# Fitting a nanobody to a DUF2197 protein

A tryptophan near the end of a helix lies against an alanine, a phenylalanine and an arginine of our starting nanobody. It belongs to the target, a DUF2197 domain-containing protein from *Rhodococcus hoagii*. The site runs back along that helix and also takes in the target's N-terminal tail.

Target sequence: MRKFLPYFSTRRGAARVYHNFLDCPAGMRIARADREPGVGPDGLAYPQCEQCAAWDDKIAQSRSALHRWLESE

Starting nanobody: EVQLVESGGGLVQPGGSLRLSCAASRFSISSHIMYWVRQAPGKGLEWVSEIHPVSGSTKYPDSVKGRFTISRDNAKNTLYLQMNSLRPEDTAVYYCAAPVLEVDASLDATLFFYRGQGTLVTVSS

Predicted complex (target, then binder):
């Protein structure tokens, strides 16, 4: 998984979320012409995409996972 | 597959400095959290630094804070550890480590760790 700067879709009717992973499936479906950097339009802050949030949670746990991995090595 | 290759280790006197390098292949260090860990003779592995993806935020345990600096060169896909004011207790094999999130078909993510062969740092008079 590849963490990236936030982006969102400007397409009418698109889900009102931002993504911060390049390989998020929903984020990957955003056509280049519809993709805008940031967390939302005109100073609005969209909520984070649920998949991106789950992946960020895994990364936030990475030091605890590192300690477990170090003990098993 | 992911490859990490550490280099730059050697013999140095107490108070000296070394810069370690970790060349990464087949993944981007700028998109992943990266660690330096070390293993002193007869001891377990110990975390010594981390650098976060995108922001480049860094963290250190108290034992090395102020003396060690983790950094990266995204164009060269290379991680560095600058070690200053070295002490005999810093003697260890140093490894860079990369936790990689692997996504299965159900979008479940599992965290796997890769490390290189290590590079030996000896701090002795």
């Amino acid at each position: 998984m590849r963490k990236f700067l936030p982006y969102f879709s400007t397409r009418r009717g698109a889900a009102r979320v931002y993504h911060n992973f390049l390989d998020c499936p929903a984020g990957m479906r955003i056509a280049r012409a519809d993709r805008e950097p940031g967390v939302g339009p005109d100073g609005l802050a969209y909520p984070q995409c649920e998949q991106c949030a789950a992946w960020d949670d895994k990364i936030a746990q990475s030091r605890s996972a590192l300690h477990r991995w170090l003990e098993s090595e | 597959e992911v490859q990490l290759v550490e280099s730059g280790g050697g013999l140095v006197q107490p108070g000296g400095s070394l810069r370690l390098s970790c060349a990464a292949s087949r993944f981007s260090i700028s998109s992943h959290i990266m660690y330096w860990v070390r293993q002193a003779p007869g001891k377990g592995l110990e975390w010594v630094s981390e650098i976060h993806p995108v922001s480049g935020s860094t963290k250190y345990p108290d034992s090395v804070k102020g003396r060690f600096t983790i950094s990266r060169d995204n164009a060269k896909n290379t991680l560095y550890l600058q070690m200053n004011s070295l002490r005999p207790e810093d003697t260890a094999v140093y490894y860079c480590a990369a936790p990689v999130l692997e996504v299965d078909a159900s979008l479940d993510a599992t965290l796997f760790f890769y490390r290189g062969q290590g590079t030996l740092v000896t701090v002795s008079s």

All structures and outcomes here come from computation, not from experiment. Each mutant is made from and compared with the parent, meaning the best design so far. Replacements are always in the binder.

## CDR3 and its neighbours along the helix

Q: Binder Leu107 rests against target Pro25 and Gln51, while binder Phe113 covers target Ala65, Leu66 and Trp69. Would L107D/F113N likely compromise the binder's hold?

A: Yes, it probably would. No reliable bound arrangement emerges. Putting polar groups on two largely nonpolar surfaces is a plausible cause, though the two effects cannot be separated.

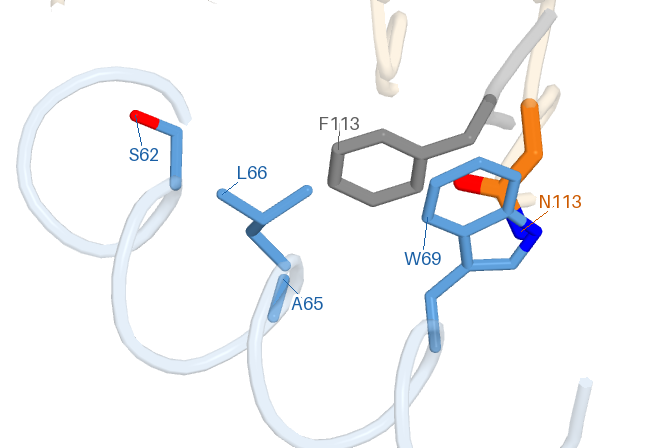
F113N overlaid on the parent's pose, with the old side chain gray, the new one orange, and target Ser62, Ala65, Leu66 and Trp69 blue. These views use one predicted model apiece and draw its polar contacts as dashes; the text follows the consensus of the predictions, so the two can differ.

Q: Binder Leu101 touches target Met1, Lys58 and Ile59, and its backbone hydrogen-bonds to that of Met1. Does L101A weaken the predicted interaction?

A: Yes, it weakens the modelled interaction, and the binder's placement becomes uncertain. Alanine can still offer the backbone bond, so the loss probably reflects leucine's missing hydrophobic bulk.

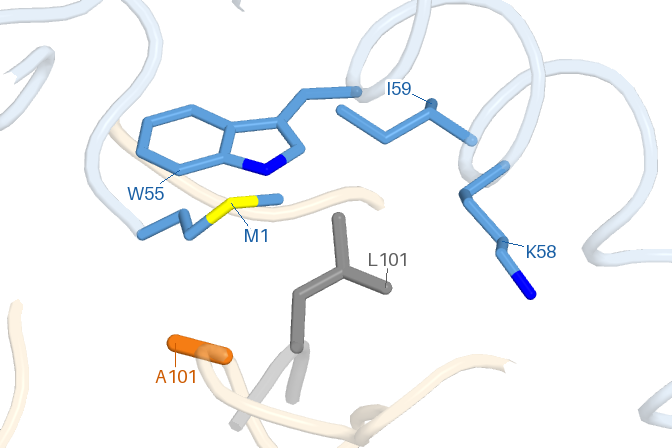
L101A overlaid on the parent's pose beside target Met1, Trp55, Lys58 and Ile59.

Q: Binder Ala109 hydrogen-bonds through its backbone to target Lys58. What happens to predicted binding in the A109Q mutant?

A: It likely goes down. There is no dependable structure to inspect, but glutamine may be too long for a spot where the backbone approaches the target so closely.

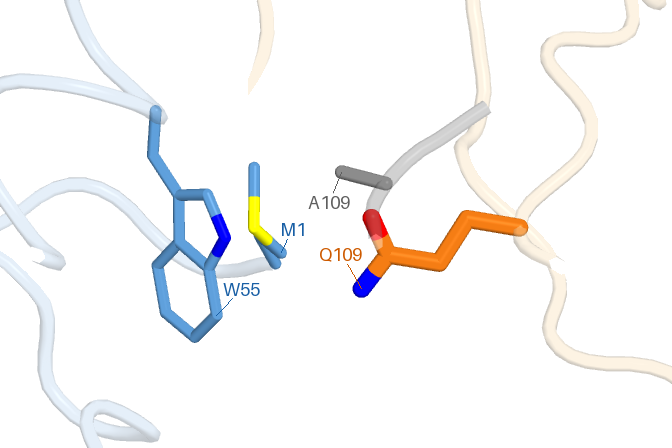
A109Q overlaid on the parent's pose near target Met1 and Trp55.

Q: Binder Glu50 forms a salt bridge with target Arg63, and binder Leu101 nestles among target Met1, Lys58 and Ile59. Would E50W/L101G likely loosen the hold?

A: Yes, a looser hold is expected, with no clear docking position. Glycine removes even more of the leucine than alanine does, and tryptophan gives up the charge pair. Either could be responsible.

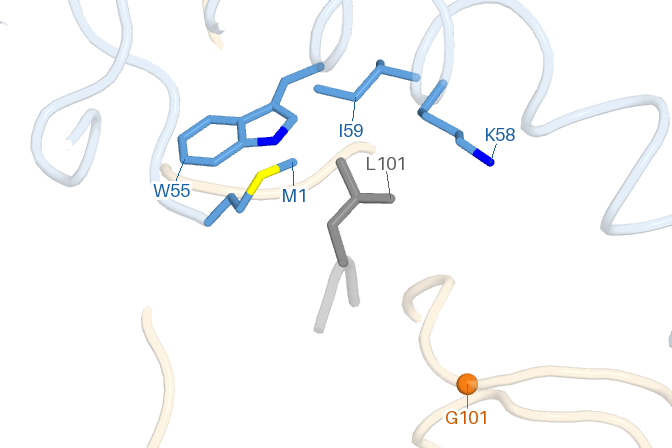
L101G overlaid on the parent's pose among target Met1, Trp55, Lys58 and Ile59.

## Around target Ser62, and out to CDR2

Q: Binder Tyr35 touches target Ser62 and Leu66, hydrogen-bonding to Ser62 and the Arg63 backbone. Binder Phe113 lies on target Ala65, Leu66 and Trp69. Does Y35F/F113T weaken the modelled interaction?

A: Yes, it is predicted to weaken. The complex is poorly defined, and both the lost tyrosine hydroxyl and the lost ring at 113 are reasonable suspects.

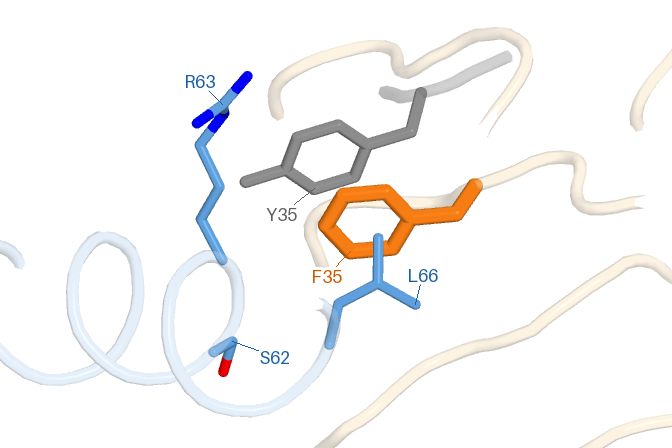
Y35F beside target Ser62, Arg63 and Leu66.

Q: Binder Ser57 and Pro99 make no lasting contact with the target. What happens to predicted binding with S57T/P99G?

A: It likely drops, and the binder finds no convincing position. The parent's contacts do not explain this. Exchanging rigid proline for flexible glycine may loosen CDR3, but the threonine could also matter.

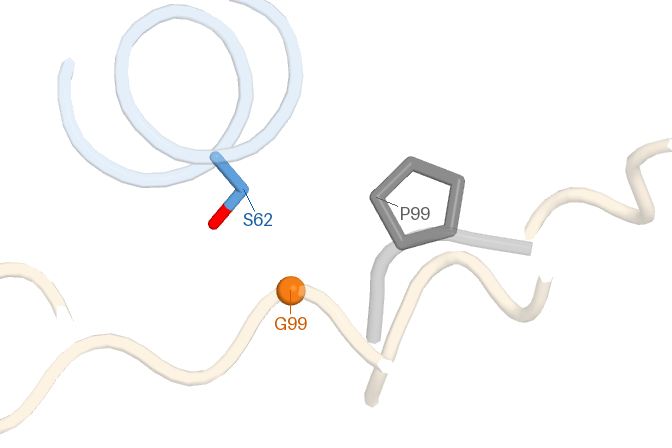
P99G near target Ser62.

Q: Binder Ile33 grazes target Ser62, and binder Phe113 sits on target Ala65, Leu66 and Trp69. Would I33W/F113Y likely compromise the hold?

A: Yes, the hold probably suffers, and the new contacts are uncertain. Tryptophan may crowd the helix, or tyrosine's hydroxyl may be buried without a partner.

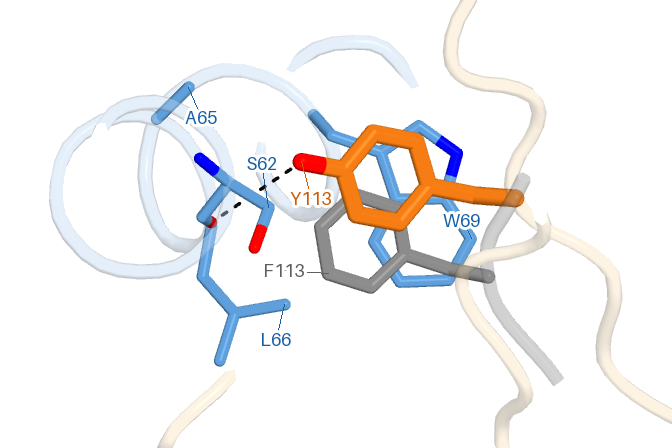
F113Y beside target Ser62, Ala65, Leu66 and Trp69.

Q: Binder Ser55, in CDR2, has no consistent partner on the target. Does S55D weaken the predicted interaction?

A: No, the modelled interaction tightens, and this mutant becomes the parent. Asp55 has no regular partner either. Binder Tyr35 gains a hydrogen bond to the target's Ser62 backbone, while binder Leu101 loses its backbone bond to target Met1. Binder Val103 and Leu107 slip off target Met1 and Pro25, respectively.

These shifts do not explain the gain. Long-range attraction to the target's positively charged tail is one possibility.

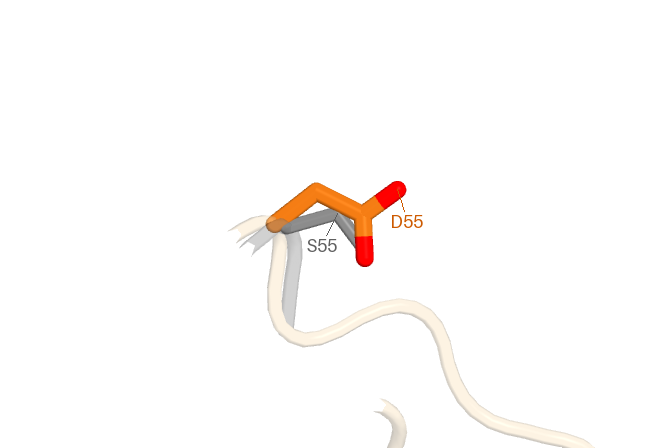
S55D, with no target residue close enough to draw.

Q: Binder Leu111 leans on target Ser62. What happens to predicted binding in the L111F mutant?

A: It likely falls sharply. No trustworthy complex emerges, but the result suggests that the space against the helix accepts leucine and has little room for a larger, rigid ring.

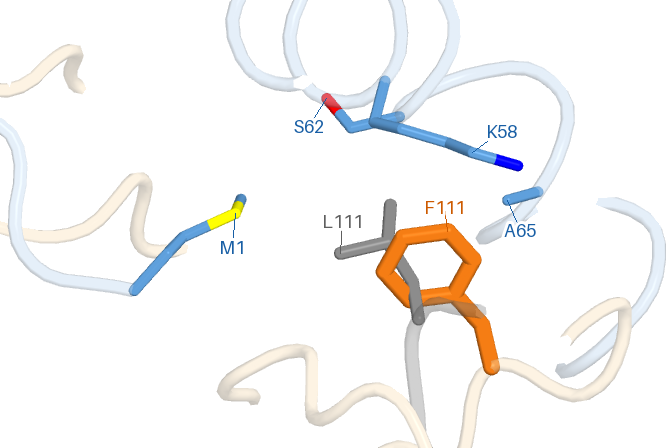
L111F overlaid on the parent's pose near target Met1, Lys58, Ser62 and Ala65.

## CDR1, between tail and helix

Q: Binder Ser31 touches target Arg2 and pairs backbones with target Lys3, which binder Pro53 also contacts. Would S31Q/P53T likely compromise the hold?

A: Yes, it likely would, and the binding geometry is left unsettled. A longer side chain at 31 might disturb the backbone pairing, or losing proline might reshape CDR2.

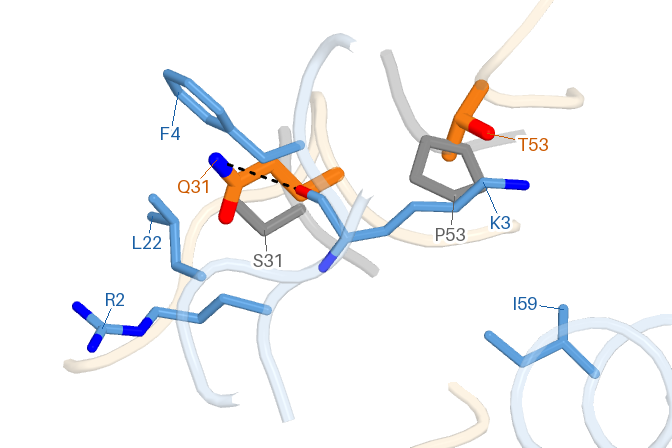
S31Q/P53T with target Arg2, Lys3, Phe4, Leu22 and Ile59.

Q: Binder Tyr35 now hydrogen-bonds to target Ser62 and the backbones of Ser62 and Arg63, while lying against Ser62 and Leu66. Does Y35D weaken the modelled interaction?

A: Yes, a weaker interaction is predicted, without a well-defined complex. Aspartate is probably too short to reach the same partners, and its charge is a poor match for the target's leucine.

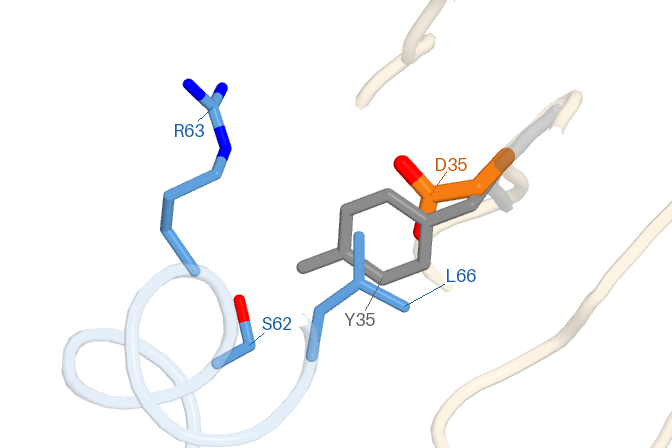
Y35D beside target Ser62, Arg63 and Leu66.

Q: Binder Ile33 just reaches target Ser62, and the backbone of binder Ala109 bonds to target Lys58. What happens to predicted binding with I33V/A109G?

A: It likely goes up a great deal, and both replacements join S55D in the parent. Val33 brushes target Ile59 and Ser62, while Gly109 only skims Lys58. Binder Leu101 regains its backbone bond to target Met1 and settles against Ile59, and binder Val103 returns to Met1. Binder Tyr35 loses its hydrogen bonds to target Ser62.

Smaller side chains may let CDR3 seat better, though neither replacement can be credited alone.

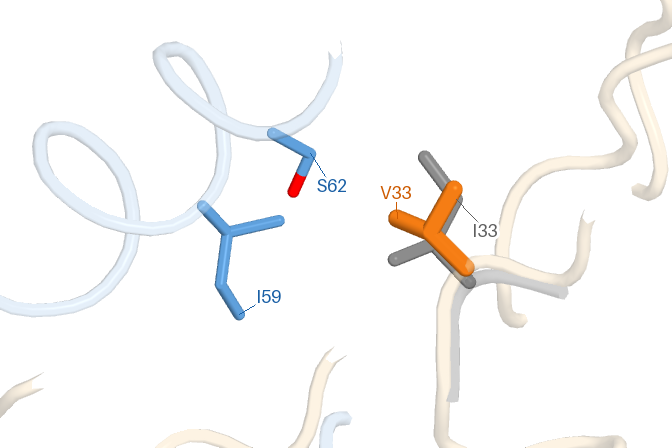
I33V beside target Ile59 and Ser62.

## The tip and base of CDR3

Q: Binder Ala105 makes no sustained contact with the target. Would A105P likely compromise the hold?

A: Yes, it probably would. Pro105 also stays clear of the target. Binder Val33 gains packing against target Ile59, and binder Tyr35 and Gly109 gain hydrogen bonds to target Ser62 and Lys58. However, target Met1 loses its hydrogen bonds with binder His32 and Leu101, along with its contact with Val103. Proline's restricted backbone may bend the loop away from the tail.

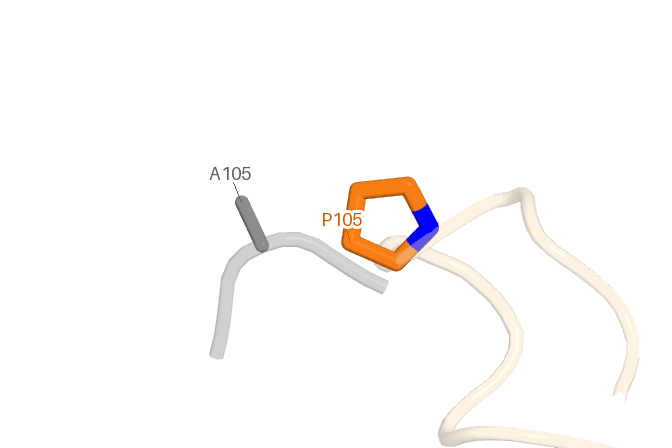
A105P with the parent overlaid on the mutant's pose and no target residue near enough to draw.

Q: Binder Ala97 sits against target Trp69. Does A97R weaken the predicted interaction?

A: Yes, it weakens in the model. Arg97 meets target Leu66 instead. Binder Tyr35 and Pro99 add contacts around target Ser62 and Arg63, but the binder's framework residues Val37 and Leu45 lose target Leu70 and Glu73, respectively. The long, charged side chain may wedge this end of the helix away.

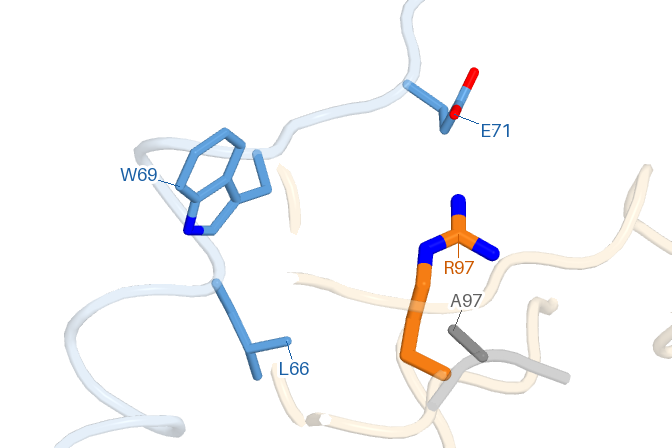
A97R among target Leu66, Trp69 and Glu71.

## The target's N-terminal tail

Q: Binder Ser31 touches target Arg2 and hydrogen-bonds to the Lys3 backbone, while binder Val54 lies against target Lys3, Phe4 and Leu5. What happens to predicted binding with S31Y/V54L?

A: It likely drops steeply. Tyr31 moves onto target Phe4 and Leu5 without the bonds to Lys3, and Leu54 scarcely reaches Leu5. Binder His32 trades its bond to target Met1 for contact with Arg2, while binder Tyr35 gains contacts with target Ser62 and Arg63. The added bulk seems to push the tail out of register.

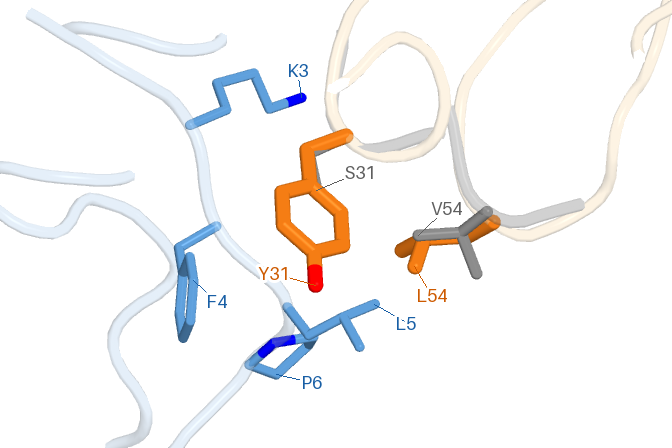
S31Y/V54L with the parent overlaid on the mutant's pose, beside target Lys3, Phe4, Leu5 and Pro6.

## From target Trp55 to the middle of the helix

Q: Binder Leu107 now touches target Pro25, Gln51 and Trp55, and its backbone bonds to Trp55. Binder Leu111 meets target Ser62. Would L107V/L111T likely compromise the hold?

A: Yes, probably severely. The binder cannot be placed with confidence. Both new side chains are shorter and branch next to the backbone, so they may miss surfaces that leucine reaches or alter the loop's shape.

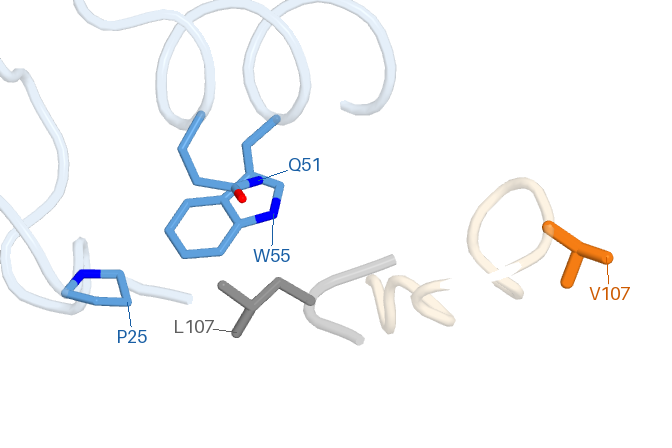
L107V overlaid on the parent's pose beside target Pro25, Gln51 and Trp55.

Q: Binder Ala97 touches target Trp69, and binder Leu107 fits against target Pro25, Gln51 and Trp55. Does A97I/L107F weaken the modelled interaction?

A: Yes, it is predicted to weaken greatly. Ile97 still meets Trp69, and Phe107 keeps Pro25 and Trp55 but loses Gln51. Binder Leu101 leaves target Ile59, although binder Tyr35 and Gly109 gain contacts along the helix. These modest shifts hardly explain so large a loss. Crowding at either position is possible.

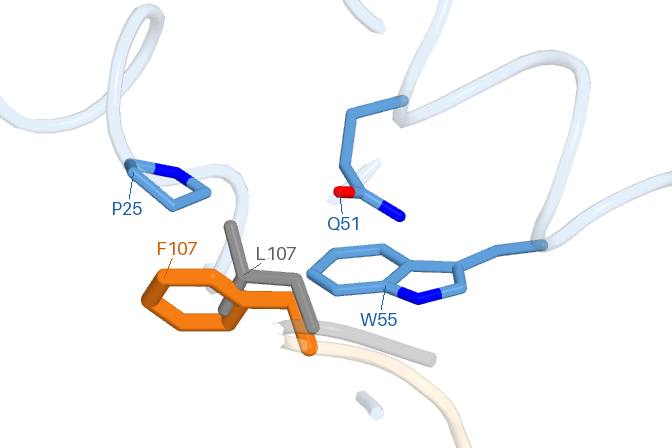
L107F beside target Pro25, Gln51 and Trp55.

Q: Binder His52 has no stable target contact, and binder Pro99 only brushes target Ser62. What happens to predicted binding with H52Q/P99A?

A: It likely rises substantially, and both replacements are kept. Gln52 lightly touches target Ile59, and Ala99 still brushes Ser62. Binder Tyr35 and Gly109 gain hydrogen bonds to target Ser62 and Lys58, while binder His32 loses its bond to target Met1.

The same bond changes occur with A105P, so they cannot alone explain the gain. The loops may simply sit more comfortably. Since S57T/P99G fares worse, removing the proline is not enough in every setting.

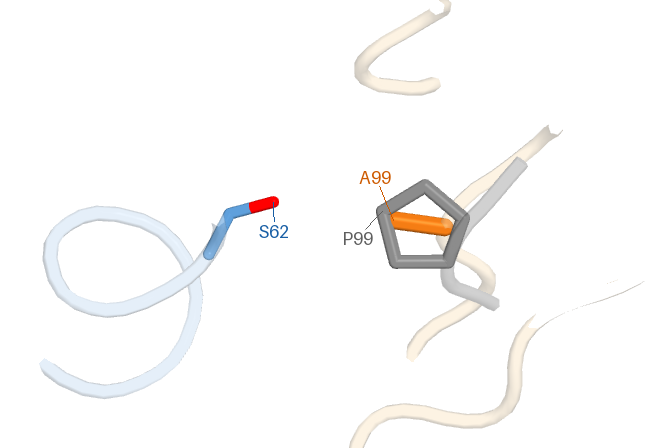
P99A near target Ser62.

## What this target wants

The best design is I33V/H52Q/S55D/P99A/A109G. It has a confidently modelled interface and is predicted to bind far better than the starting nanobody.

Final sequence: EVQLVESGGGLVQPGGSLRLSCAASRFSISSHVMYWVRQAPGKGLEWVSEIQPVDGSTKYPDSVKGRFTISRDNAKNTLYLQMNSLRPEDTAVYYCAAAVLEVDASLDGTLFFYRGQGTLVTVSS

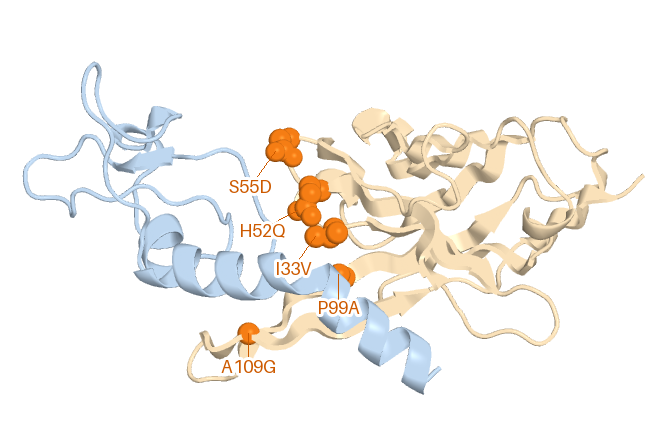
The whole final complex, with the target pale blue, the binder pale orange, and side chains that differ from the start shown as orange spheres.

The predictions favor a hydrophobic CDR3 of closely matched size. Binder Leu101 and Val103 cover target Met1 and Trp55, binder Leu107 reaches target Pro25 and Gln51, and binder Leu111 meets target Ser62. Single replacements argue against shrinking 101 or enlarging 111. Keeping Leu107, and Phe113 against target Trp69, also looks preferable, though that evidence comes from paired replacements.

Along the helix, the favored design keeps binder Tyr35, with its ring and hydroxyl, and a small Ala97 that appears to let framework Val37 and Leu45 lie close. Its charges are mostly complementary: binder Glu50, Asp108 and Arg115 pair with target Arg63, Lys58 and Glu73, respectively. At the tail, the binder's compact Ser31, Pro53 and Val54 accommodate backbone pairing with target Lys3.

The predicted gains come from modest changes around these anchors: Asp55, Val33 together with Gly109, and Gln52 together with Ala99. The predictions disfavor extra bulk in snug positions, aspartate at 35, arginine at 97, glutamine at 109 and proline at 105.